Side-chain replacements in a minibinder against a Streptomyces protein

The target is a carboxymuconolactone decarboxylase family protein, or possibly one domain of it, from an unclassified Streptomyces.

Target sequence: MTDRQRELIILRTAHRRGGSFVYDRHRAIAGSCGLDTRETAATAQALGEHPWADGELALLEASDALAAGEPLPQPLWDRLAGELPPEQLIELLILTGQCATMCATLGALHTPPDGGRTLSDGDSP

Starting minibinder sequence: SDLERLTLRTLAKLNLALSVVITEPDKEKALETLREIYREAREDGAGSSAQIAEDYIAVVEKR

Computed backbone of the complex, before any changes:
């Protein structure tokens, strides 16, 4: 997978799992992964609020389903399998699972938010 | 199959990284292990594994 594809998955998964350390860190480095500021912000919004390319929308939808602990719907799997070789489908599954595990682990360990975060950014329940 | 071996190898590296973050009290020892995992992932072209290891390095560096 490309750096851009991985960053989209990480940002979306961390957003959906409330992993503020992971999200804030990846927001800060998203530009080096090929995301602009609008695209980075859009990973934390309803997916219909941004005109994602079809392949990228499929990755973000997969991140949502897997972050919710749900299997991928067959139509979504078929879209992903039409564009990604089997190795990259496995990479998608592992990356989302490991990102979710990291978010849960850091939350349980009370790891403070990373990089540039203020109380006003992180105070909301 | 080759996919099963790739999956098992990848999970083994990332489970080691997670175990180190949870259980290793010596910061420098933890960083040494995590940096080796990162270096191996980069050499293997395993970009997602490298990114996960780098995130764990950032966690431990803040301790």
């Amino acid at each position: 997978m490309t750096d851009r594809q991985r960053e989209l998955i990480i940002l979306r998964t961390a957003h959906r799992r409330g992993g503020s350390f992971v999200y804030d860190r990846h927001r800060a480095i998203a530009g080096s992964c090929g995301l602009d500021t609008r695209e980075t912000a859009a990973t934390a919004q309803a997916l219909g609020e941004h005109p994602w390319a079809d392949g990228e929308l499929a990755l973000l939808e997969a991140s949502d389903a897997l972050a919710a602990g749900e299997p991928l719907p067959q139509p979504l799997w078929d879209r992903l399998a039409g564009e990604l070789p089997p190795e990259q489908l496995i990479e998608l599954l592992i990356l989302t699972g490991q990102c979710a595990t990291m978010c849960a682990t850091l939350g349980a360990l009370h790891t403070p938010p990373d990089g540039g975060r203020t109380l006003s950014d992180g105070d909301s329940p | 199959s080759d996919l099963e071996r790739l999956t098992l190898r990848t999970l083994a590296k990332l489970n080691l990284a997670l175990s180190v973050v949870i259980t290793e009290p010596d910061k420098e020892k933890a960083l040494e292990t995590l940096r080796e995992i990162y270096r191996e992932a980069r050499e293997d072209g395993a970009g997602s594994s490298a990114q996960i290891a780098e995130d764990y390095i950032a966690v431990v560096e803040k301790r």

All structures and changes in binding described here come from computation, not from measurement.

The first trial makes the replacement L11Q in the binder's first helix, and the calculation is essentially indifferent to it. Leucine packs against target I94, whereas glutamine only grazes I94 and Q98. This hydrophobic contact apparently contributes little. The starting design remains the parent sequence, the one on which further replacements are made.

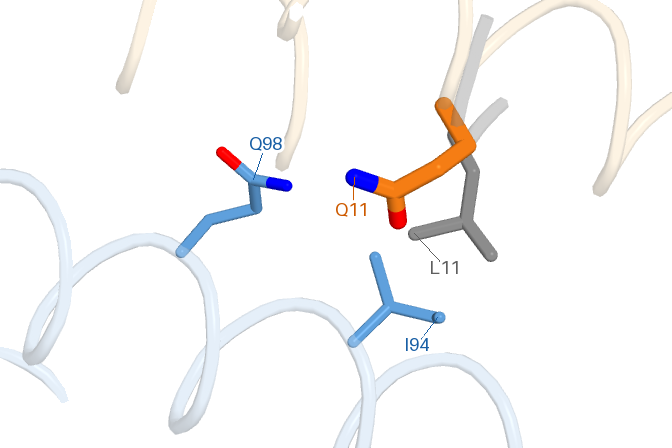
L11Q beside target I94 and Q98, with the old side chain in gray, the new one in orange and target residues in blue. In every panel, a dashed line is a polar contact in that particular model; the text counts only contacts that most of the models share.

Trial 2 combines S48W and V59E, both in the third helix, and is strongly disfavored. In the parent sequence, S48 hydrogen-bonds to target E91 and lies against L95, while V59 packs on target F21 and L106. The variant has no reliable predicted pose. Either a bulky indole in place of serine or a charge against a hydrophobic patch could be responsible.

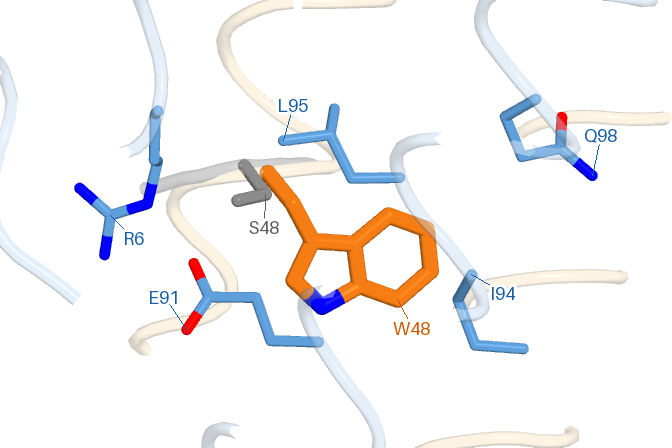
S48W with target R6, E91, I94, L95 and Q98.

In trial 3, L3S, L14I, S48P and R63Q are made together. The calculation disfavors them heavily and cannot place the binder with confidence. Originally, L3 rests on target P86 and E87, L14 rests on target Q98, and R63 only brushes target L109. Proline lacks the hydroxyl that S48 offers target E91 and restricts the backbone, but its effect cannot be separated from the others.

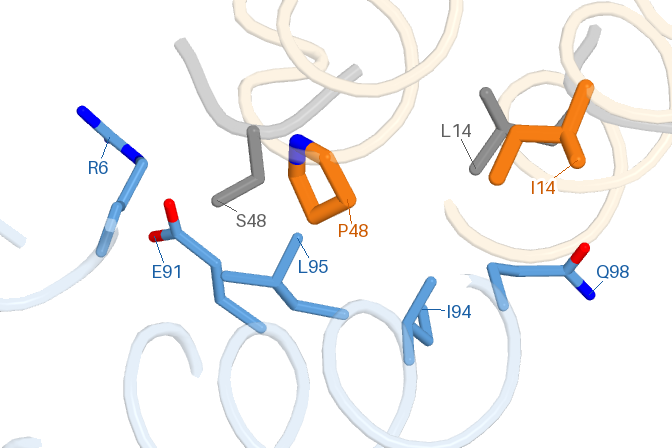
S48P and L14I with target R6, E91, I94, L95 and Q98.

Trial 4 pairs I52L with A58D, and is also disfavored by a wide margin. Binder I52 fits against target L95, Q98 and M102, and binder A58 touches target R25. Although leucine is an isomer of isoleucine, it branches at a different carbon and may fit less well; aspartate, for its part, is a poorer helix former than alanine. With no dependable pose, both explanations remain conjecture.

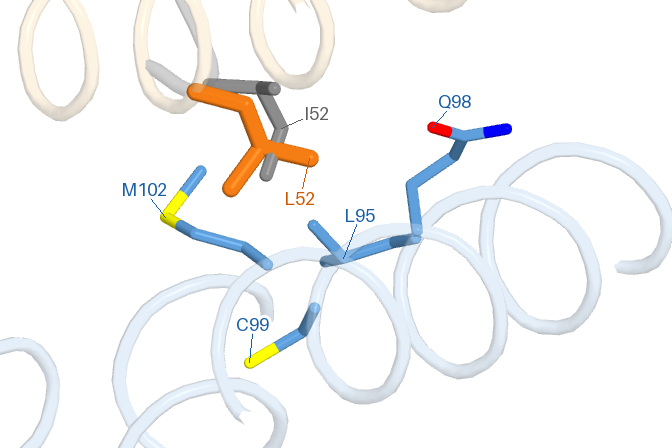
I52L among target L95, Q98, C99 and M102.

The replacement E54W, in trial 5, is neither favored nor disfavored. Glutamate scarcely reaches target R25, while tryptophan spreads over target R25, I29, D123 and P125. Nearby, binder Q51 exchanges its contact with target H26 for contacts with I10 and P125. The added contact surface brings no clear predicted gain, and the parent sequence is kept.

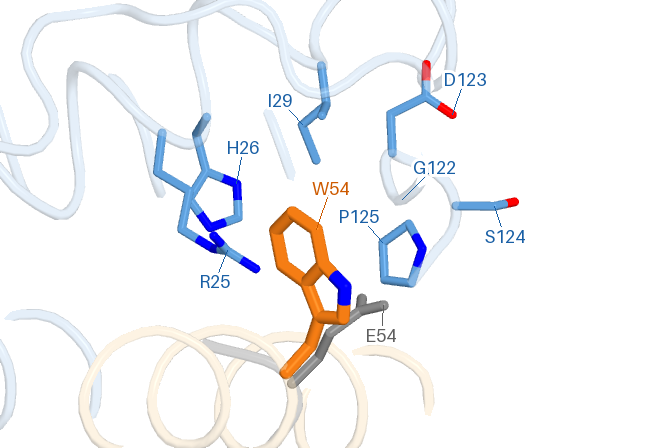
E54W with target R25, H26, I29, D123 and P125.

Trial 6 introduces K62Q near the end of the third helix, and the calculation favors it. Lysine packs on target F21 and hydrogen-bonds to the backbone of target P113. Glutamine keeps the F21 contact and touches target G115, but lacks that bond. A shorter, neutral side chain may sit more comfortably beside this loop, though the contacts alone do not explain the gain. K62Q enters the parent sequence.

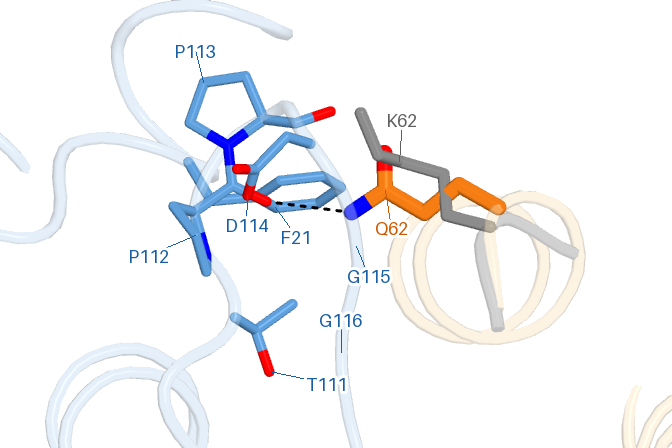
K62Q beside target F21 and the loop from T111 to G116.

L3M and A58L together make up trial 7, which is disfavored. At binder position 3, methionine keeps leucine's contacts with target P86 and I90 but loses the one with E87. L58 touches target R25 as alanine does. Binder Q51 gains a contact with target I10, and binder E54 forms a salt bridge with R25, yet these additions do not make up the difference.

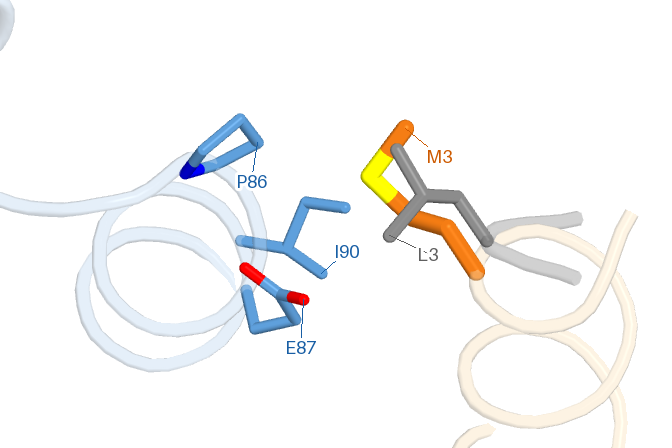
L3M with target P86, E87 and I90.

Trial 8 carries I22S, E54L, A58R and R63F. This set is sharply disfavored, and the binder's position becomes uncertain. In the parent sequence, I22 packs on target T105 and makes a backbone hydrogen bond with target L119, while E54 and R63 lie at the fringe of the interface. Serine would give up hydrophobic surface, and R58 would bring a positive charge next to target R25. No single cause can be assigned.

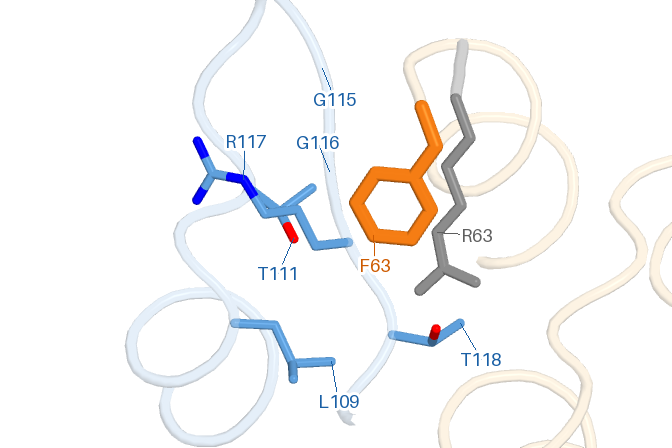
R63F, laid onto the parent's pose, near target L109, T111, R117 and T118.

Trial 9 takes A58L alone, and the calculation disfavors it. Both alanine and leucine pack on target R25, so the larger side chain finds no new partner. Its shape may suit the site poorly, although the contacts do not show why. This replacement could account for the loss in trial 7 without any help from L3M.

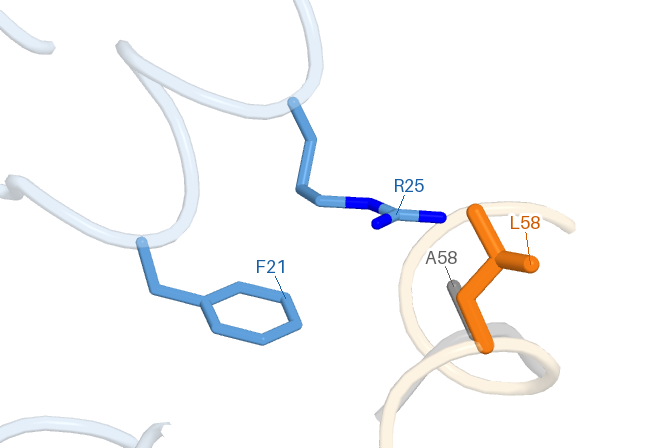
A58L beside target F21 and R25.

S48K, the only replacement in trial 10, is strongly disfavored. Lysine might be expected to pair with target E91, yet no convincing complex is predicted. Serine both hydrogen-bonds to E91 and nestles against target L95, which suggests a site too tight for a long side chain. Repulsion from nearby target R6 may also contribute.

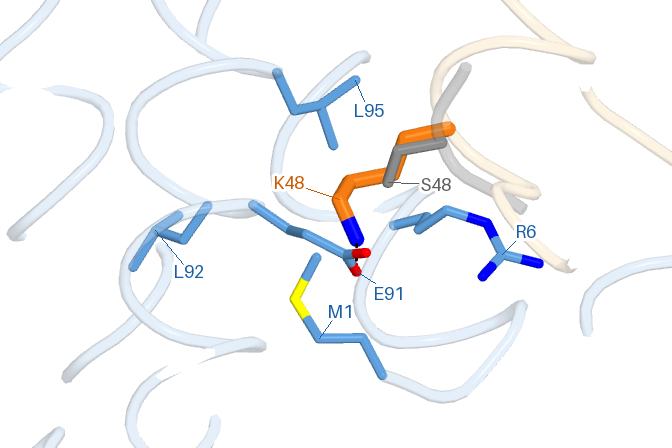
S48K with target M1, R6, E91, L92 and L95.

Trial 11 combines L3M with S48R and is heavily disfavored, again without a trustworthy pose. The parent's contacts at stake are those of L3 with target P86, E87 and I90, and of S48 with target E91 and L95. Since the binder still docks with L3M in trial 7, arginine is the likelier cause. Like lysine, it is long and positively charged.

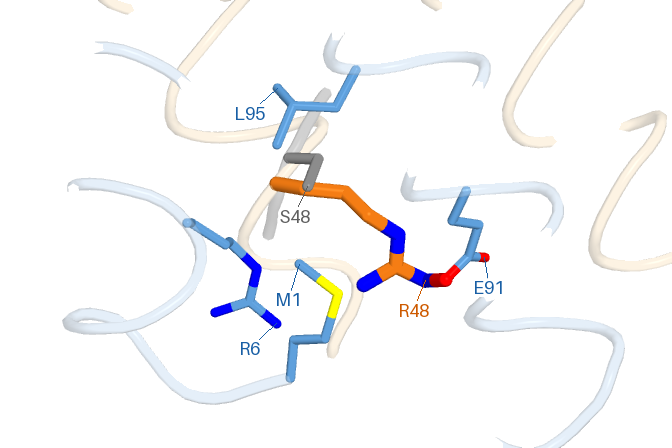
S48R with target M1, R6, E91 and L95.

The calculation disfavors T10L, the replacement in trial 12. Threonine and leucine both pack on target I94, and the variant adds a backbone hydrogen bond between binder S48 and target E91. Nothing in these contacts accounts for the loss. A more hydrophobic side chain is evidently no guarantee of better predicted binding, even opposite an isoleucine.

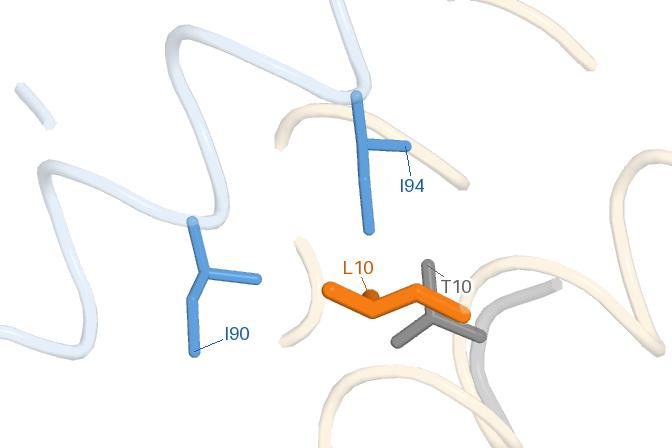
T10L beside target I90 and I94.

Trial 13 makes N15R in the first helix, and it too is disfavored. Asparagine lightly touches target Q98, whereas arginine holds no lasting contact with the target, although binder L18 gains one with target T101. The replacement adds length and charge without supplying a partner for either, which may explain the result.

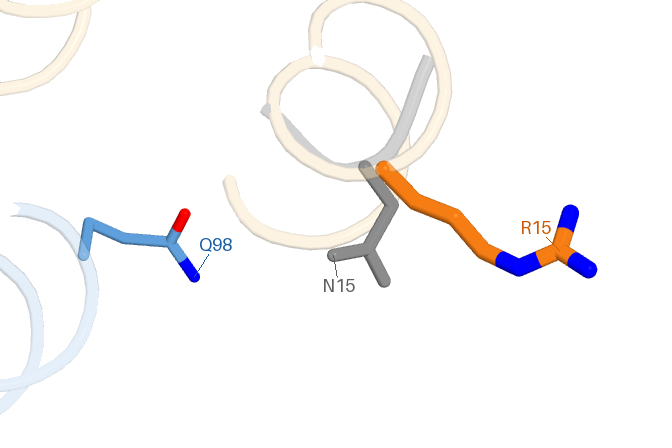
N15R near target Q98.

In trial 14, the pair L18R and V59A is favored by the calculation. Leucine packs on target T105, and arginine extends this contact to T101; its long aliphatic stem can pack while the charged end stays solvated. Alanine keeps valine's contacts with target F21 and L106 but gives up T111. Binder Q51, I52 and Y56 gain contacts with target I10, C99 and L106, respectively, as though the third helix settles closer. Neither replacement is tested alone, and both enter the parent sequence.

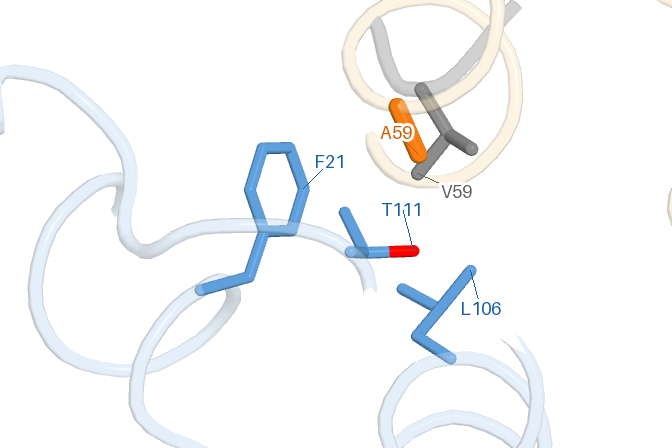
V59A with target F21, L106 and T111.

Trial 15, E54D, leaves the prediction about where it was. In the current parent sequence, E54 forms a salt bridge with target R25, and aspartate preserves it despite being shorter by a methylene group. The site seems to accommodate either length, and glutamate is retained.

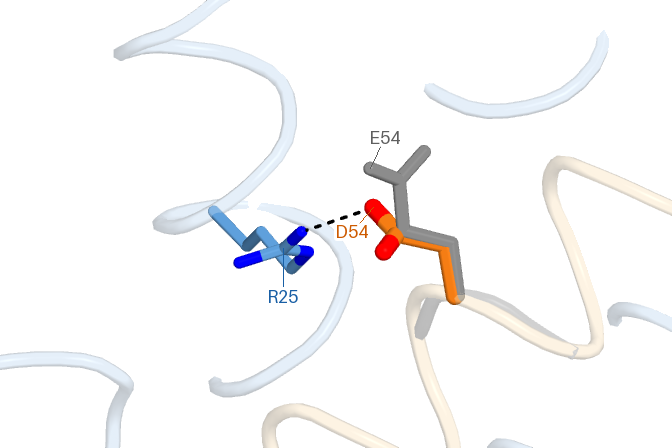
E54D beside target R25.

Trial 16 makes R18F, S48T, E54K and Q62F, a combination that is strongly disfavored. F18 keeps the contacts with target T101 and T105, and T48 hydrogen-bonds to target R6 as well as E91. However, K54 loses the salt bridge and sets a like charge near target R25. F62 rests on target P112, giving up the contact with F21 and the hydrogen bond that Q62 now makes to the P112 backbone. The contacts gained by binder Q51, I52 and Y56 in trial 14 also vanish, with Q51 shifting to target R6. The lost polar interactions are plausible causes, but none is isolated.

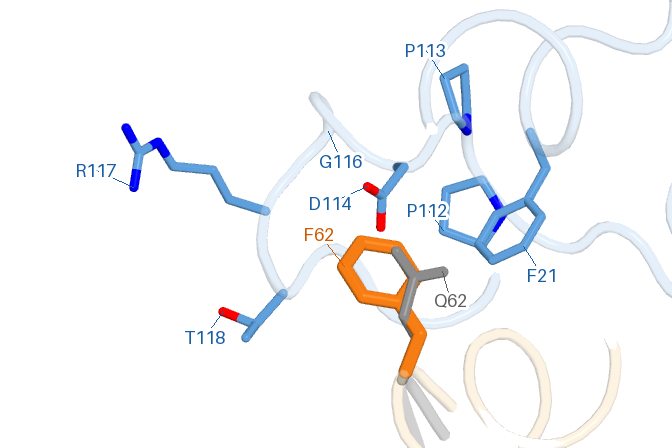
Q62F with target F21, P112, P113, D114 and R117.

Q51V, in trial 17, is favored. Glutamine lies against target I10 and H26, while valine touches only I10. A compact nonpolar side chain probably suits the isoleucine better than a flexible amide, which is costly to remove from water. Fewer contacts here accompany better predicted binding, and Q51V joins the parent sequence.

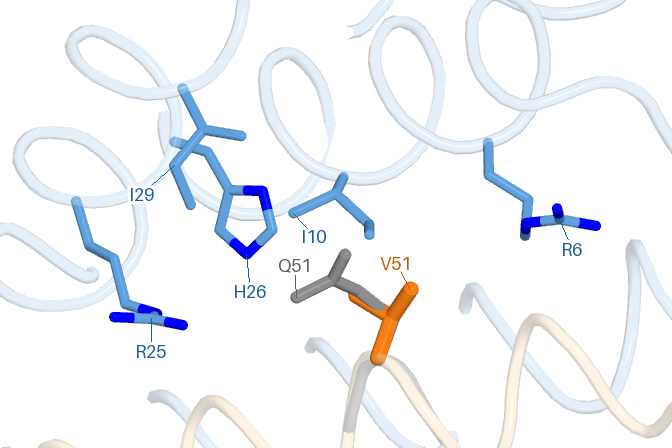
Q51V with target R6, I10, R25, H26 and I29.

Trial 18 combines L8A, L16K, T23A and A58V, and the calculation favors the set. The first three positions make no persistent target contact before or after, so any effect is presumably indirect. V58 keeps alanine's contact with target R25 and adds F21, which leucine does not do in trial 9. Binder E54 gains packing and a salt bridge with R25, while binder I52 and Q62 lose contacts with target C99 and F21, respectively. Valine's compact branching may suit this site, but the credit belongs to the group, and all four are kept.

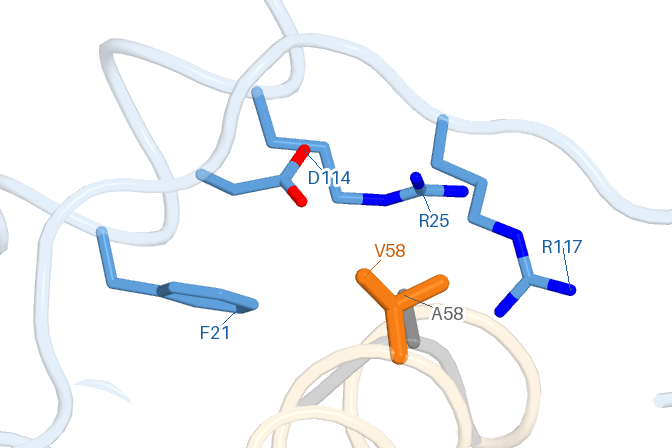
A58V with target F21, R25, D114 and R117.

The product of trial 18 is the best design overall. It carries L8A, L16K, L18R, T23A, Q51V, A58V, V59A and K62Q, has a confidently predicted interface, and is favored far above the starting design.

Final minibinder sequence: SDLERLTARTLAKLNKARSVVIAEPDKEKALETLREIYREAREDGAGSSAVIAEDYIVAVEQR

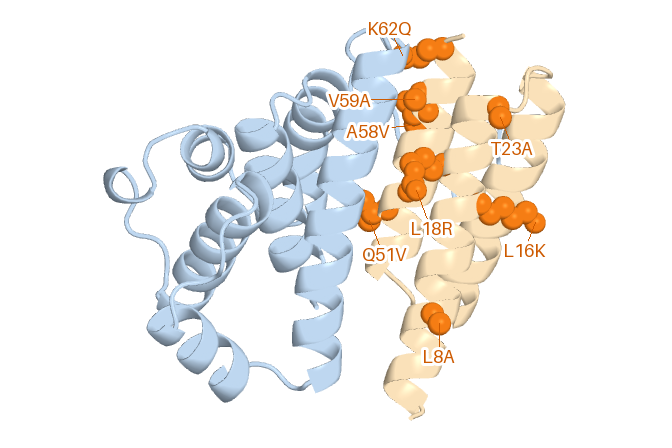
The final complex, with the target in pale blue, the binder in pale orange and side chains that differ from the start as orange spheres.

Against this target, the predictions favor a closely fitting third helix with mostly compact side chains. Binder S48 supplies a small hydrogen-bonding group for target E91, V51 a nonpolar contact for target I10, and I52 a branched one for target L95, Q98 and M102. Binder Y56 covers target M102 and L106, while V58 and A59 sit against target F21. Acidic binder residues E54 and D55 meet target R25, with D55 also hydrogen-bonding to target H26; position 54 tolerates substitution, and D55 is untested. Neutral Q62 is preferred to lysine beside the target's P112 loop.

The first helix supports this arrangement, with binder L3, T7, T10, L11 and L14 along target E87, I90, I94 and Q98, and binder R18 and I22 at target T105. In the final model, binder R42 and E61 also form salt bridges with target D121 and R117, respectively.

The predictions argue most consistently against replacing binder S48: every variant that does so is strongly disfavored, although only lysine is tested alone. They also argue against leucine at binder positions 10 and 58 and arginine at 15. On the whole, they favor side chains matched in size and polarity to their immediate neighbors over those that simply add bulk.